# Redesigning a nanobody against a Roadblock/LAMTOR2 protein

Our target was a Roadblock/LAMTOR2 domain-containing protein from Zetaproteobacteria.

Target sequence: MQQNTSIKLDIRLRSILEETCQQYGLRSLLLADHDGLPVCHAGEISHAGMAAIAPELIRVGNHAARLGEYDSITCIALILEDSHLMVLRDVEINGTPYVLALDTTSVPPRIKQVLNTLRDRIAEAMNAYS

Starting nanobody, numbered sequentially along the chain: QVQLQESGGGLVQAGGSLRLSCAASGNISSFISMGWYRQAPGKEREFVAAITPSSTTYYADSVKGRFTISRDNAKNTVYLQMNSLKPEDTAVYYCASGASSYWGQGTQVTVSS

In silico complex, binder last:
Amino acid sequence: MQQNTSIKLDIRLRSILEETCQQYGLRSLLLADHDGLPVCHAGEISHAGMAAIAPELIRVGNHAARLGEYDSITCIALILEDSHLMVLRDVEINGTPYVLALDTTSVPPRIKQVLNTLRDRIAEAMNAYS
Amino acid sequence: QVQLQESGGGLVQAGGSLRLSCAASGNISSFISMGWYRQAPGKEREFVAAITPSSTTYYADSVKGRFTISRDNAKNTVYLQMNSLKPEDTAVYYCASGASSYWGQGTQVTVSS
């Protein structure tokens, strides 16, 4: 029973991530836990371990924002070699921290709305198959 | 709280094999990934491999084709089969779980030339 439920959730999460990649032209999208372990992905993942540093980068980014008298950051964007742009954000889903990692060539319009919608769809799926 | 018990490390000659085990016990979430990180002396901890509840696997590029992660969900145990070992694989290997915020003591893997 629990294995069957986990497979159904995996299929639903992959569908959500794949649809998001198609809608915004992302090369890949990774959902990871708070230790950076992959949970689910869409597209071709080349640097699965990068999600592990995301919570620290976001913490430092928020610190930097406060020193500059801003409130907080939405995400971290890394401009990488070979035209990769990696967008990283920590999210909380039902009280549990996760990481979203997007690989793309440009930041999608309204990135905060994109990330919040994605978080909410993932949360819905997790609630439906819990 | 989830508790992790690592085992299977040791000394092996280059080209050899080892199998690491990590047993998870306690309050285990139904959607939890498990995996392995490693840390060599003077280096940062690096990701090695992960497996999801649905048995999708992920590997660092440096171990692809040589290491295989697997999971026995009935025992809540994760295995790392390490083949074709190289001296650069020498490190302390740590089991990790999305439900745990701490690392155990790890298991030492030493590969001699």

All structures here were computer models, and their binding effects were predicted from the modelled interfaces, not measured.

## Step 1

In our computational screen, the binder replacements Ser33→Gly and Tyr58→Phe were predicted to weaken binding. Ser33, in CDR1, had hydrogen-bonded to the backbone of target Pro38, and glycine only grazed that loop. In CDR2, phenylalanine still packed against target Pro38 and His41 but lost tyrosine's hydrogen bond to the histidine. Either loss could have mattered, and the starting design remained the parent.

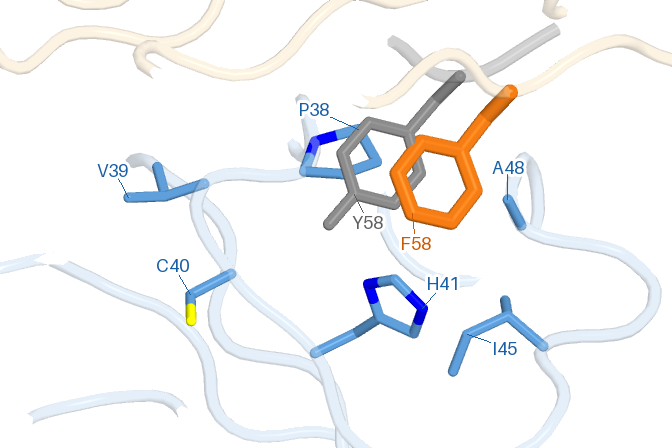
Tyr58→Phe near target Pro38 and His41, with the old side chain gray, the new one orange and target residues blue. These views use one predicted model apiece and draw its polar contacts as dashes; some don't hold up in repeat predictions, and the text doesn't count them.

## Step 2

Carrying Ile32→Leu and Gly98→Ser, the binder was predicted to attach more firmly. Neither residue at CDR1 position 32 made steady contact, and CDR3 position 98 gave up a backbone hydrogen bond to target Asp33. So the contacts did not explain the gain, but this design became the parent.

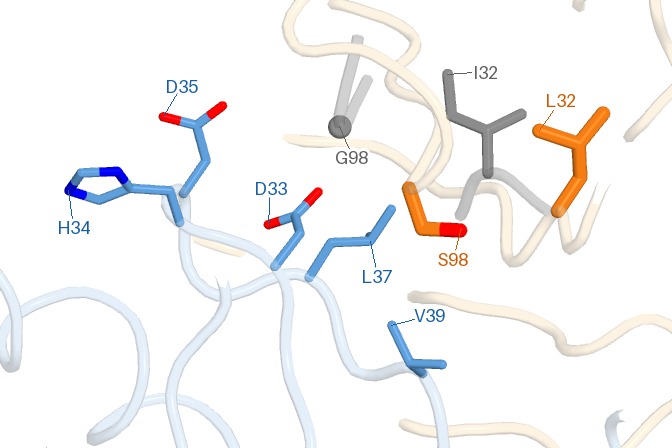
Gly98→Ser and Ile32→Leu, with target Asp33, Leu37 and Val39.

## Step 3

With Ser33→Ile, Ser54→Ile and Ser97→Pro, the binder was expected to bind far less readily. No reliable complex emerged. In the parent, Ser33 had hydrogen-bonded to the target's backbone, and CDR2's Ser54 to target Asp10 and Arg14. Isoleucine's side chain could do neither, while proline may have distorted CDR3.

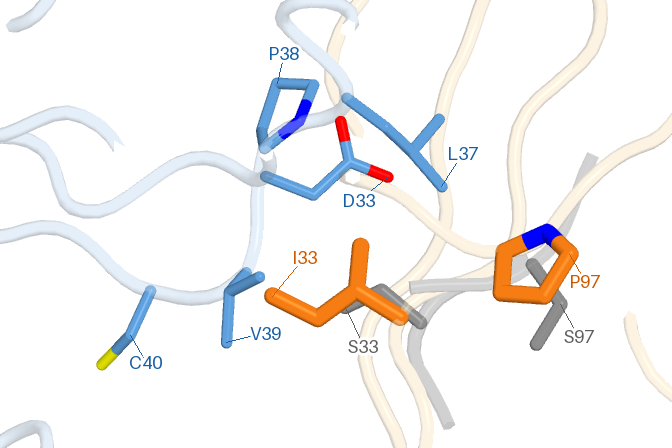
Ser33→Ile and Ser97→Pro laid onto the parent's pose, beside target Asp33, Leu37 and Pro38.

## Step 4

Our screen predicted that Ser29→Glu, Tyr58→Asp and Ser97→Tyr would greatly weaken binding. The model could not place this binder with confidence. Both serines had only brushed the target, but Tyr58 had rested on target Pro38 and His41, making the loss of its ring a plausible cause.

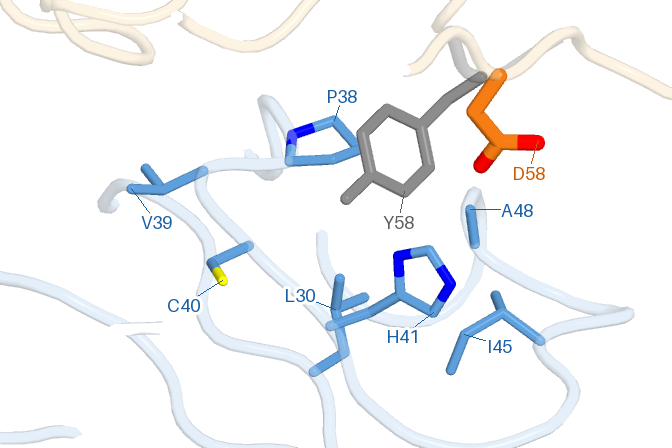
Tyr58→Asp laid onto the parent's pose, near target Pro38 and His41.

## Step 5

Carrying Phe31→Met, Ser54→Asp and Ser97→Leu, the binder was predicted to attach much less firmly. CDR1 position 31 lost its packing on target Leu9, and Leu97 hardly made contact. Now look at Asp54: it formed a salt bridge with target Arg14, but also sat close to target Asp10. Repulsion between those acids may have outweighed the attraction.

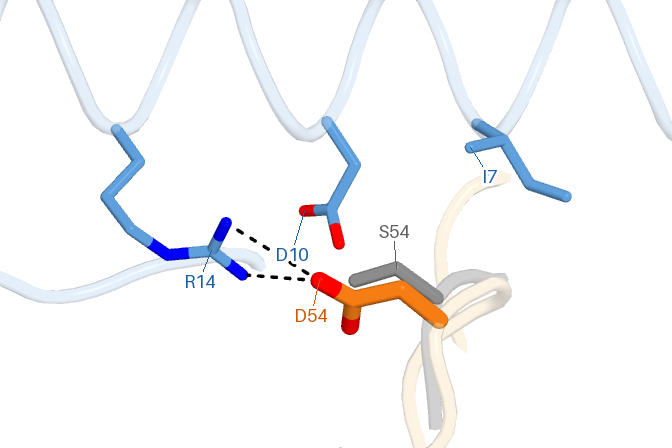
Ser54→Asp with target Ile7, Asp10 and Arg14.

## Step 6

With Ser33→Asn, Pro53→Tyr and Ser54→Gly, the binder was expected to bind far less readily. It settled into a different pose. Asn33 found hydrogen bonds to the target's loop, but glycine lost serine's bonds to target Asp10 and Arg14. Pro53, in CDR2, had nestled against target Ser6, Ile7 and Asp10 on a helix, where tyrosine may have been too bulky.

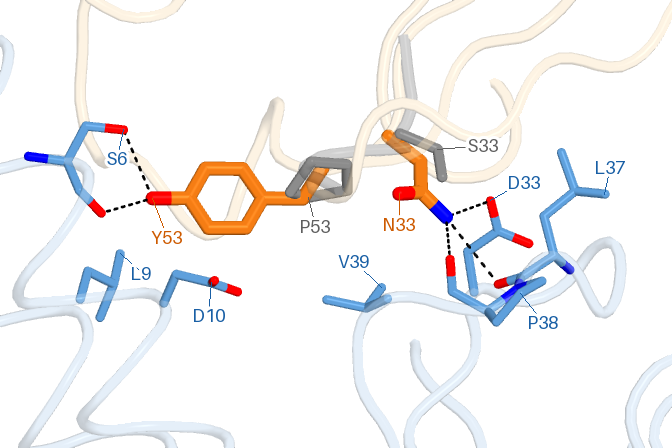
Ser33→Asn and Pro53→Tyr near target Ser6, Asp10 and Pro38, with the old binder laid onto the new pose.

## Step 7

In our screen, Thr52→Gly and Ser54→Asp were predicted to weaken binding sharply. Glycine removed Thr52's hydrogen bond to target Asp10, and Asp54 again placed a negative charge beside that residue while pairing with target Arg14. CDR2 had traded hydroxyl groups, good partners for an acid, for likely repulsion.

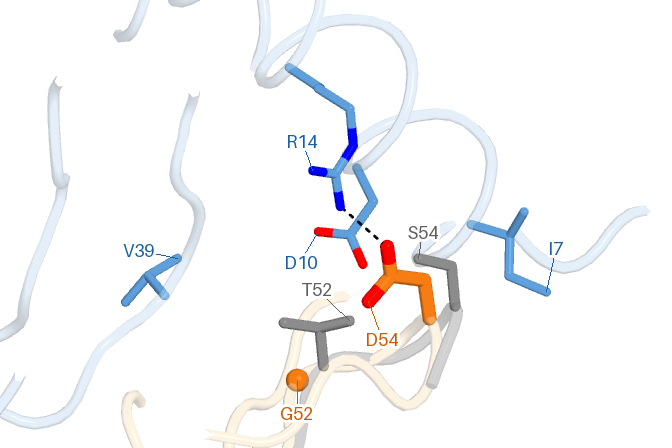
Ser54→Asp and Thr52→Gly, with target Asp10 and Arg14.

## Step 8

Carrying Thr52→Arg, Pro53→Gln and Ser98→Tyr, the binder was predicted to hold on far less firmly. You might expect arginine to suit target Asp10, yet no dependable pose appeared. Each replacement enlarged a residue already close to the target, so crowding was one possibility.

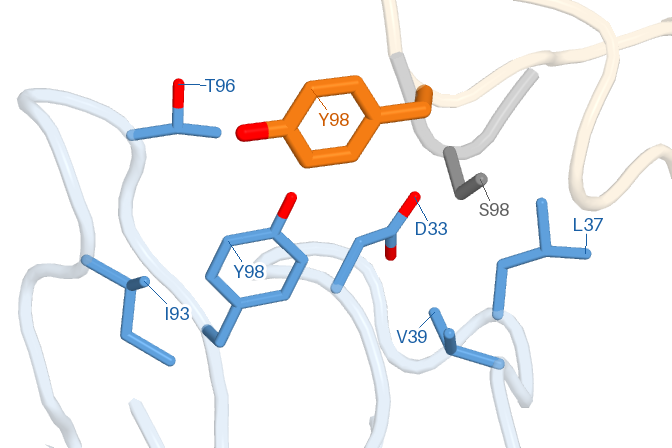
Ser98→Tyr laid onto the parent's pose, near target Asp33, Val39 and Tyr98.

## Step 9

With Phe31→Tyr and Gly35→Tyr in CDR1, the binder was expected to bind much less readily. Its placement was uncertain. The first replacement added a hydroxyl to a ring that had packed on target Leu9. The second put a large ring where glycine had skimmed target Leu37, perhaps with too little room.

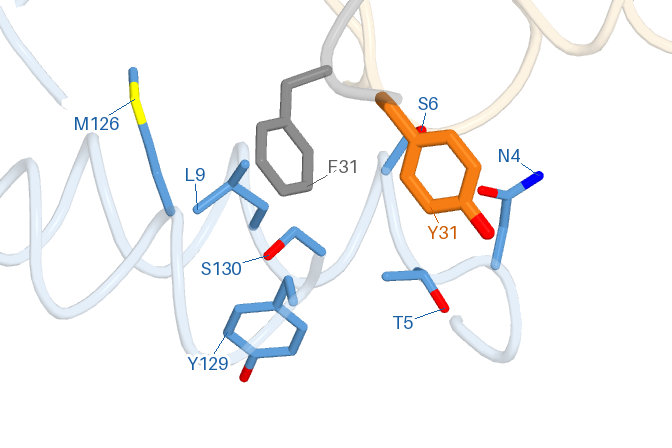
Phe31→Tyr laid onto the parent's pose, near target Ser6 and Leu9.

## Step 10

Our screen predicted a large loss of binding from Phe31→Tyr and Ser54→Lys. Again, no convincing complex formed. Lysine could complement target Asp10, but it was much longer than serine and might repel target Arg14. Since Tyr31 had also featured in the previous step, we could not single out lysine.

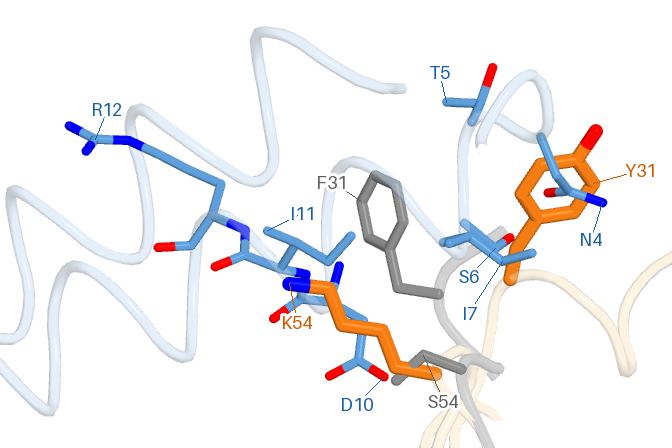
Phe31→Tyr and Ser54→Lys laid onto the parent's pose, near target Ser6 and Asp10.

## Step 11

Carrying Ile28→Ser, Ser54→Thr and Ala99→Asn, the binder was predicted to attach more firmly. Threonine kept serine's hydrogen bonds to target Asp10 and Arg14 and, with its extra methyl group, also packed on target Ile7. Positions 28 and 99, previously without steady contacts, hydrogen-bonded to target Gln2 and Tyr98, respectively. Any of these could have helped, and the design became the parent.

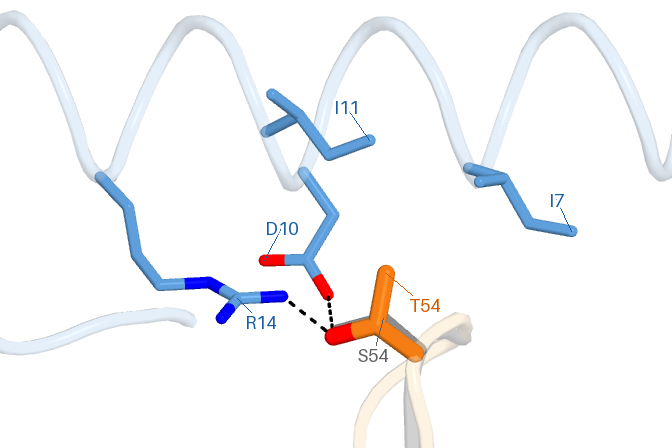
Ser54→Thr with target Ile7, Asp10 and Arg14.

## Step 12

With Pro53→Arg, Ser97→Thr and Ser98→Arg, the binder was expected to bind far less readily. The model found no trustworthy arrangement. Target Asp10 and Asp33 offered opposite charges nearby, but long arginines may not have fitted where compact proline and serine had sat.

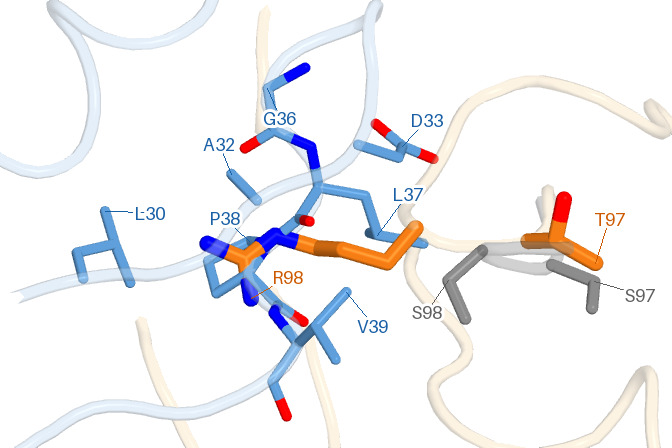
Ser98→Arg and Ser97→Thr laid onto the parent's pose, near target Asp33, Leu37 and Val39.

## Step 13

In our screen, Thr54→Asp, Thr56→Ser and Asn99→Tyr were predicted to weaken binding greatly. Position 56 stayed marginal, and Tyr99 lost asparagine's hydrogen bond to target Tyr98. Asp54 once more bridged to target Arg14 while lying beside target Asp10. That recurring pattern strengthened the case for repulsion, although aspartate was never tested alone.

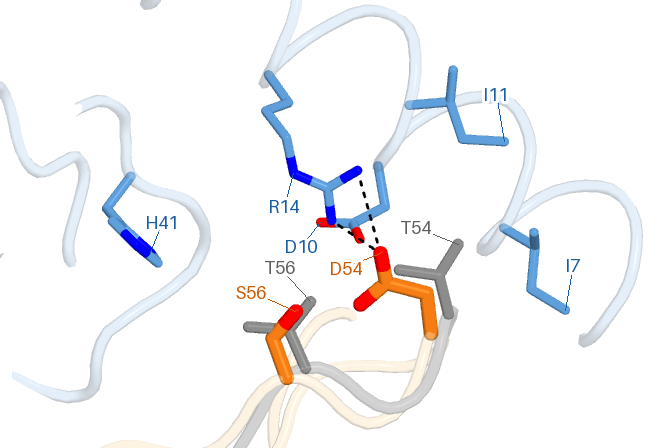
Thr54→Asp and Thr56→Ser, with target Asp10, Arg14 and His41.

## Step 14

Carrying Pro53→Arg and Tyr58→Ser, the binder was predicted to attach much less firmly. It had no well-defined pose. Arginine may have crowded the target's helix, while serine was probably too short to reproduce tyrosine's contacts with target Pro38 and His41.

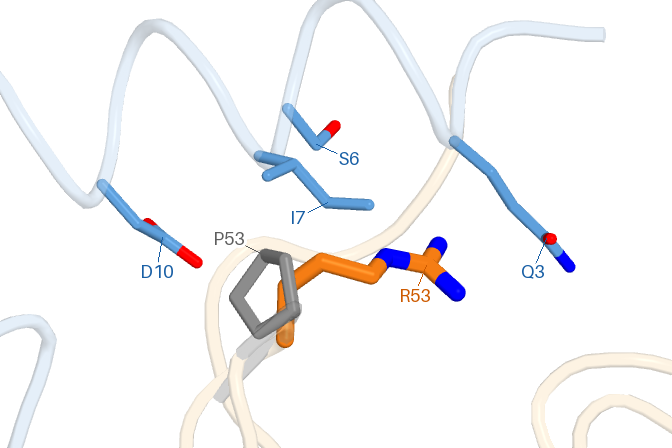
Pro53→Arg with target Ser6, Ile7 and Asp10.

## Step 15

With Phe31→Gln, Gly35→Arg and Ser97→Arg, the binder was expected to bind far less readily. Its pose shifted, and position 31 exchanged a backbone hydrogen bond to target Ser6 for one to target Tyr98. Arg35 formed salt bridges with target Asp33 and Asp35, while Arg97 made only glancing contact. Those attractive charge pairs apparently did not compensate for the rearrangement.

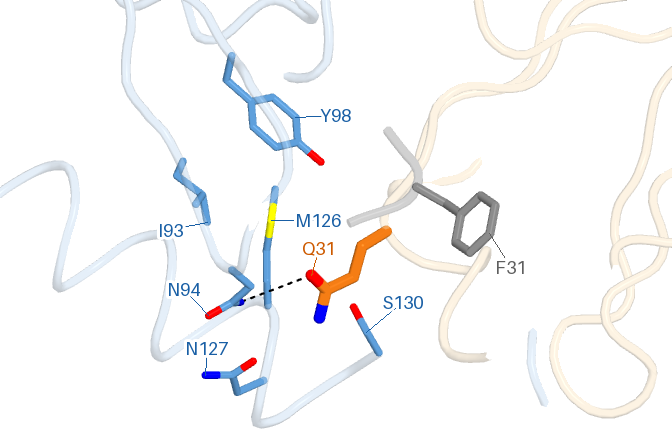
Phe31→Gln near target Ile93 and Tyr98, with the old binder laid onto the new pose.

## Step 16

Our screen predicted much weaker binding with Tyr58→Asp and Asn99→Gln. No credible pose emerged. Glutamine merely lengthened the amide that had bonded to target Tyr98, whereas aspartate removed the ring resting on target Pro38 and His41. Given the earlier results at position 58, that ring was the likelier culprit.

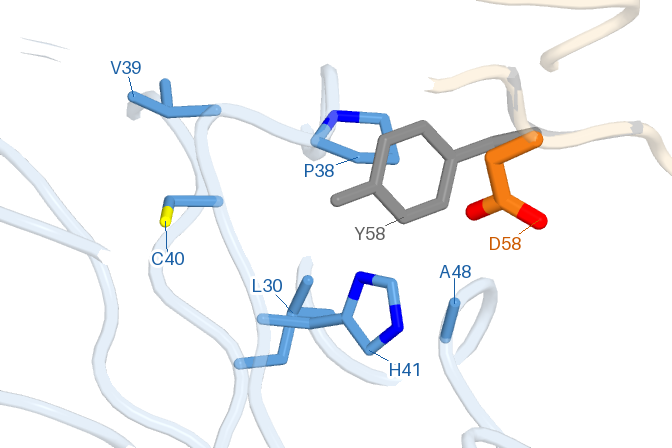
Tyr58→Asp laid onto the parent's pose, beside target Pro38, His41 and Ala48.

## Step 17

Carrying Ser33→Ala and Pro53→Val, the binder was predicted to attach more firmly. Valine kept proline's packing on target Ser6, Ile7 and Asp10, and binder Leu32 now reached target Ser6. Alanine lost the hydrogen bond to target Pro38, and binder Thr52 lost its bond to target Asp10, so neither was indispensable. A better fit against the helix may have compensated. This design became the parent.

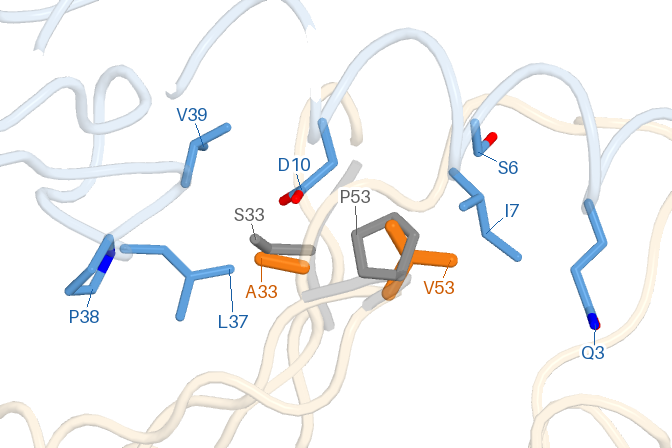
Pro53→Val and Ser33→Ala, with target Ser6, Ile7, Asp10 and Pro38.

## Step 18

With Ser28→Ile and Ser30→Thr, the binder was expected to bind about as readily as before. Position 28 made no steady contact either way, and Thr30's new backbone hydrogen bond to target Ser6 brought no evident benefit. The parent was retained.

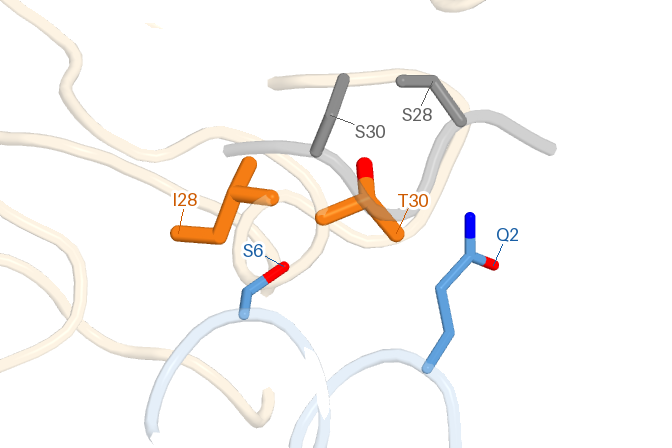
Ser30→Thr and Ser28→Ile, with target Gln2 and Ser6.

## What the predictions favored

The best design came from step 17, with a confidently modelled interface and far stronger predicted binding than the start. It carried Ile28→Ser, Ile32→Leu, Ser33→Ala, Pro53→Val, Ser54→Thr, Gly98→Ser and Ala99→Asn.

Final sequence: QVQLQESGGGLVQAGGSLRLSCAASGNSSSFLAMGWYRQAPGKEREFVAAITVTSTTYYADSVKGRFTISRDNAKNTVYLQMNSLKPEDTAVYYCASSNSSYWGQGTQVTVSS

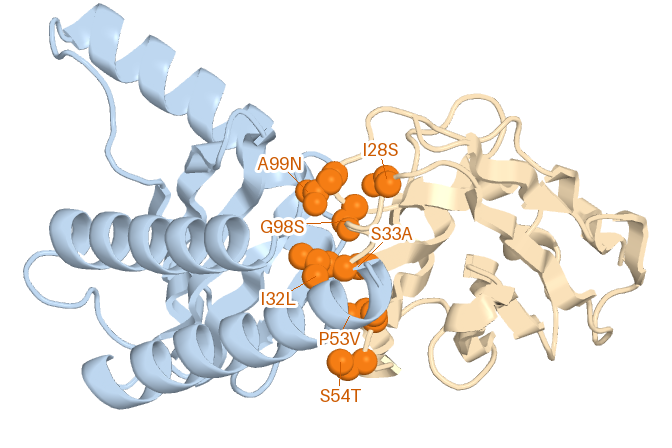
The whole final complex, with the target pale blue, the binder pale orange and changed side chains as orange spheres.

So what did this target want? Because replacements came in groups, these preferences are inferences. Against the target's helix, the predictions favored nonpolar Leu32 near Ser6 and Leu9, compact Val53 on Ile7, and a small, neutral hydroxyl side chain at binder position 54 for Asp10.

Elsewhere, they favored keeping binder Tyr58, with its ring and hydroxyl, against target Pro38 and His41, and Asn99's amide against target Tyr98. The unchanged binder residues Tyr37, Phe47 and Ala50 covered the target's Leu37–Pro38 loop, and binder Arg45 paired with target Asp35.

The predictions argued against charge at binder position 54, long or bulky side chains at 33, 35, 52, 53 and 98, and replacing Phe31, Tyr58 or Ser97. Above all, they favored modest changes that preserved the fit over salt bridges that came with a like-charged neighbor or a shifted pose.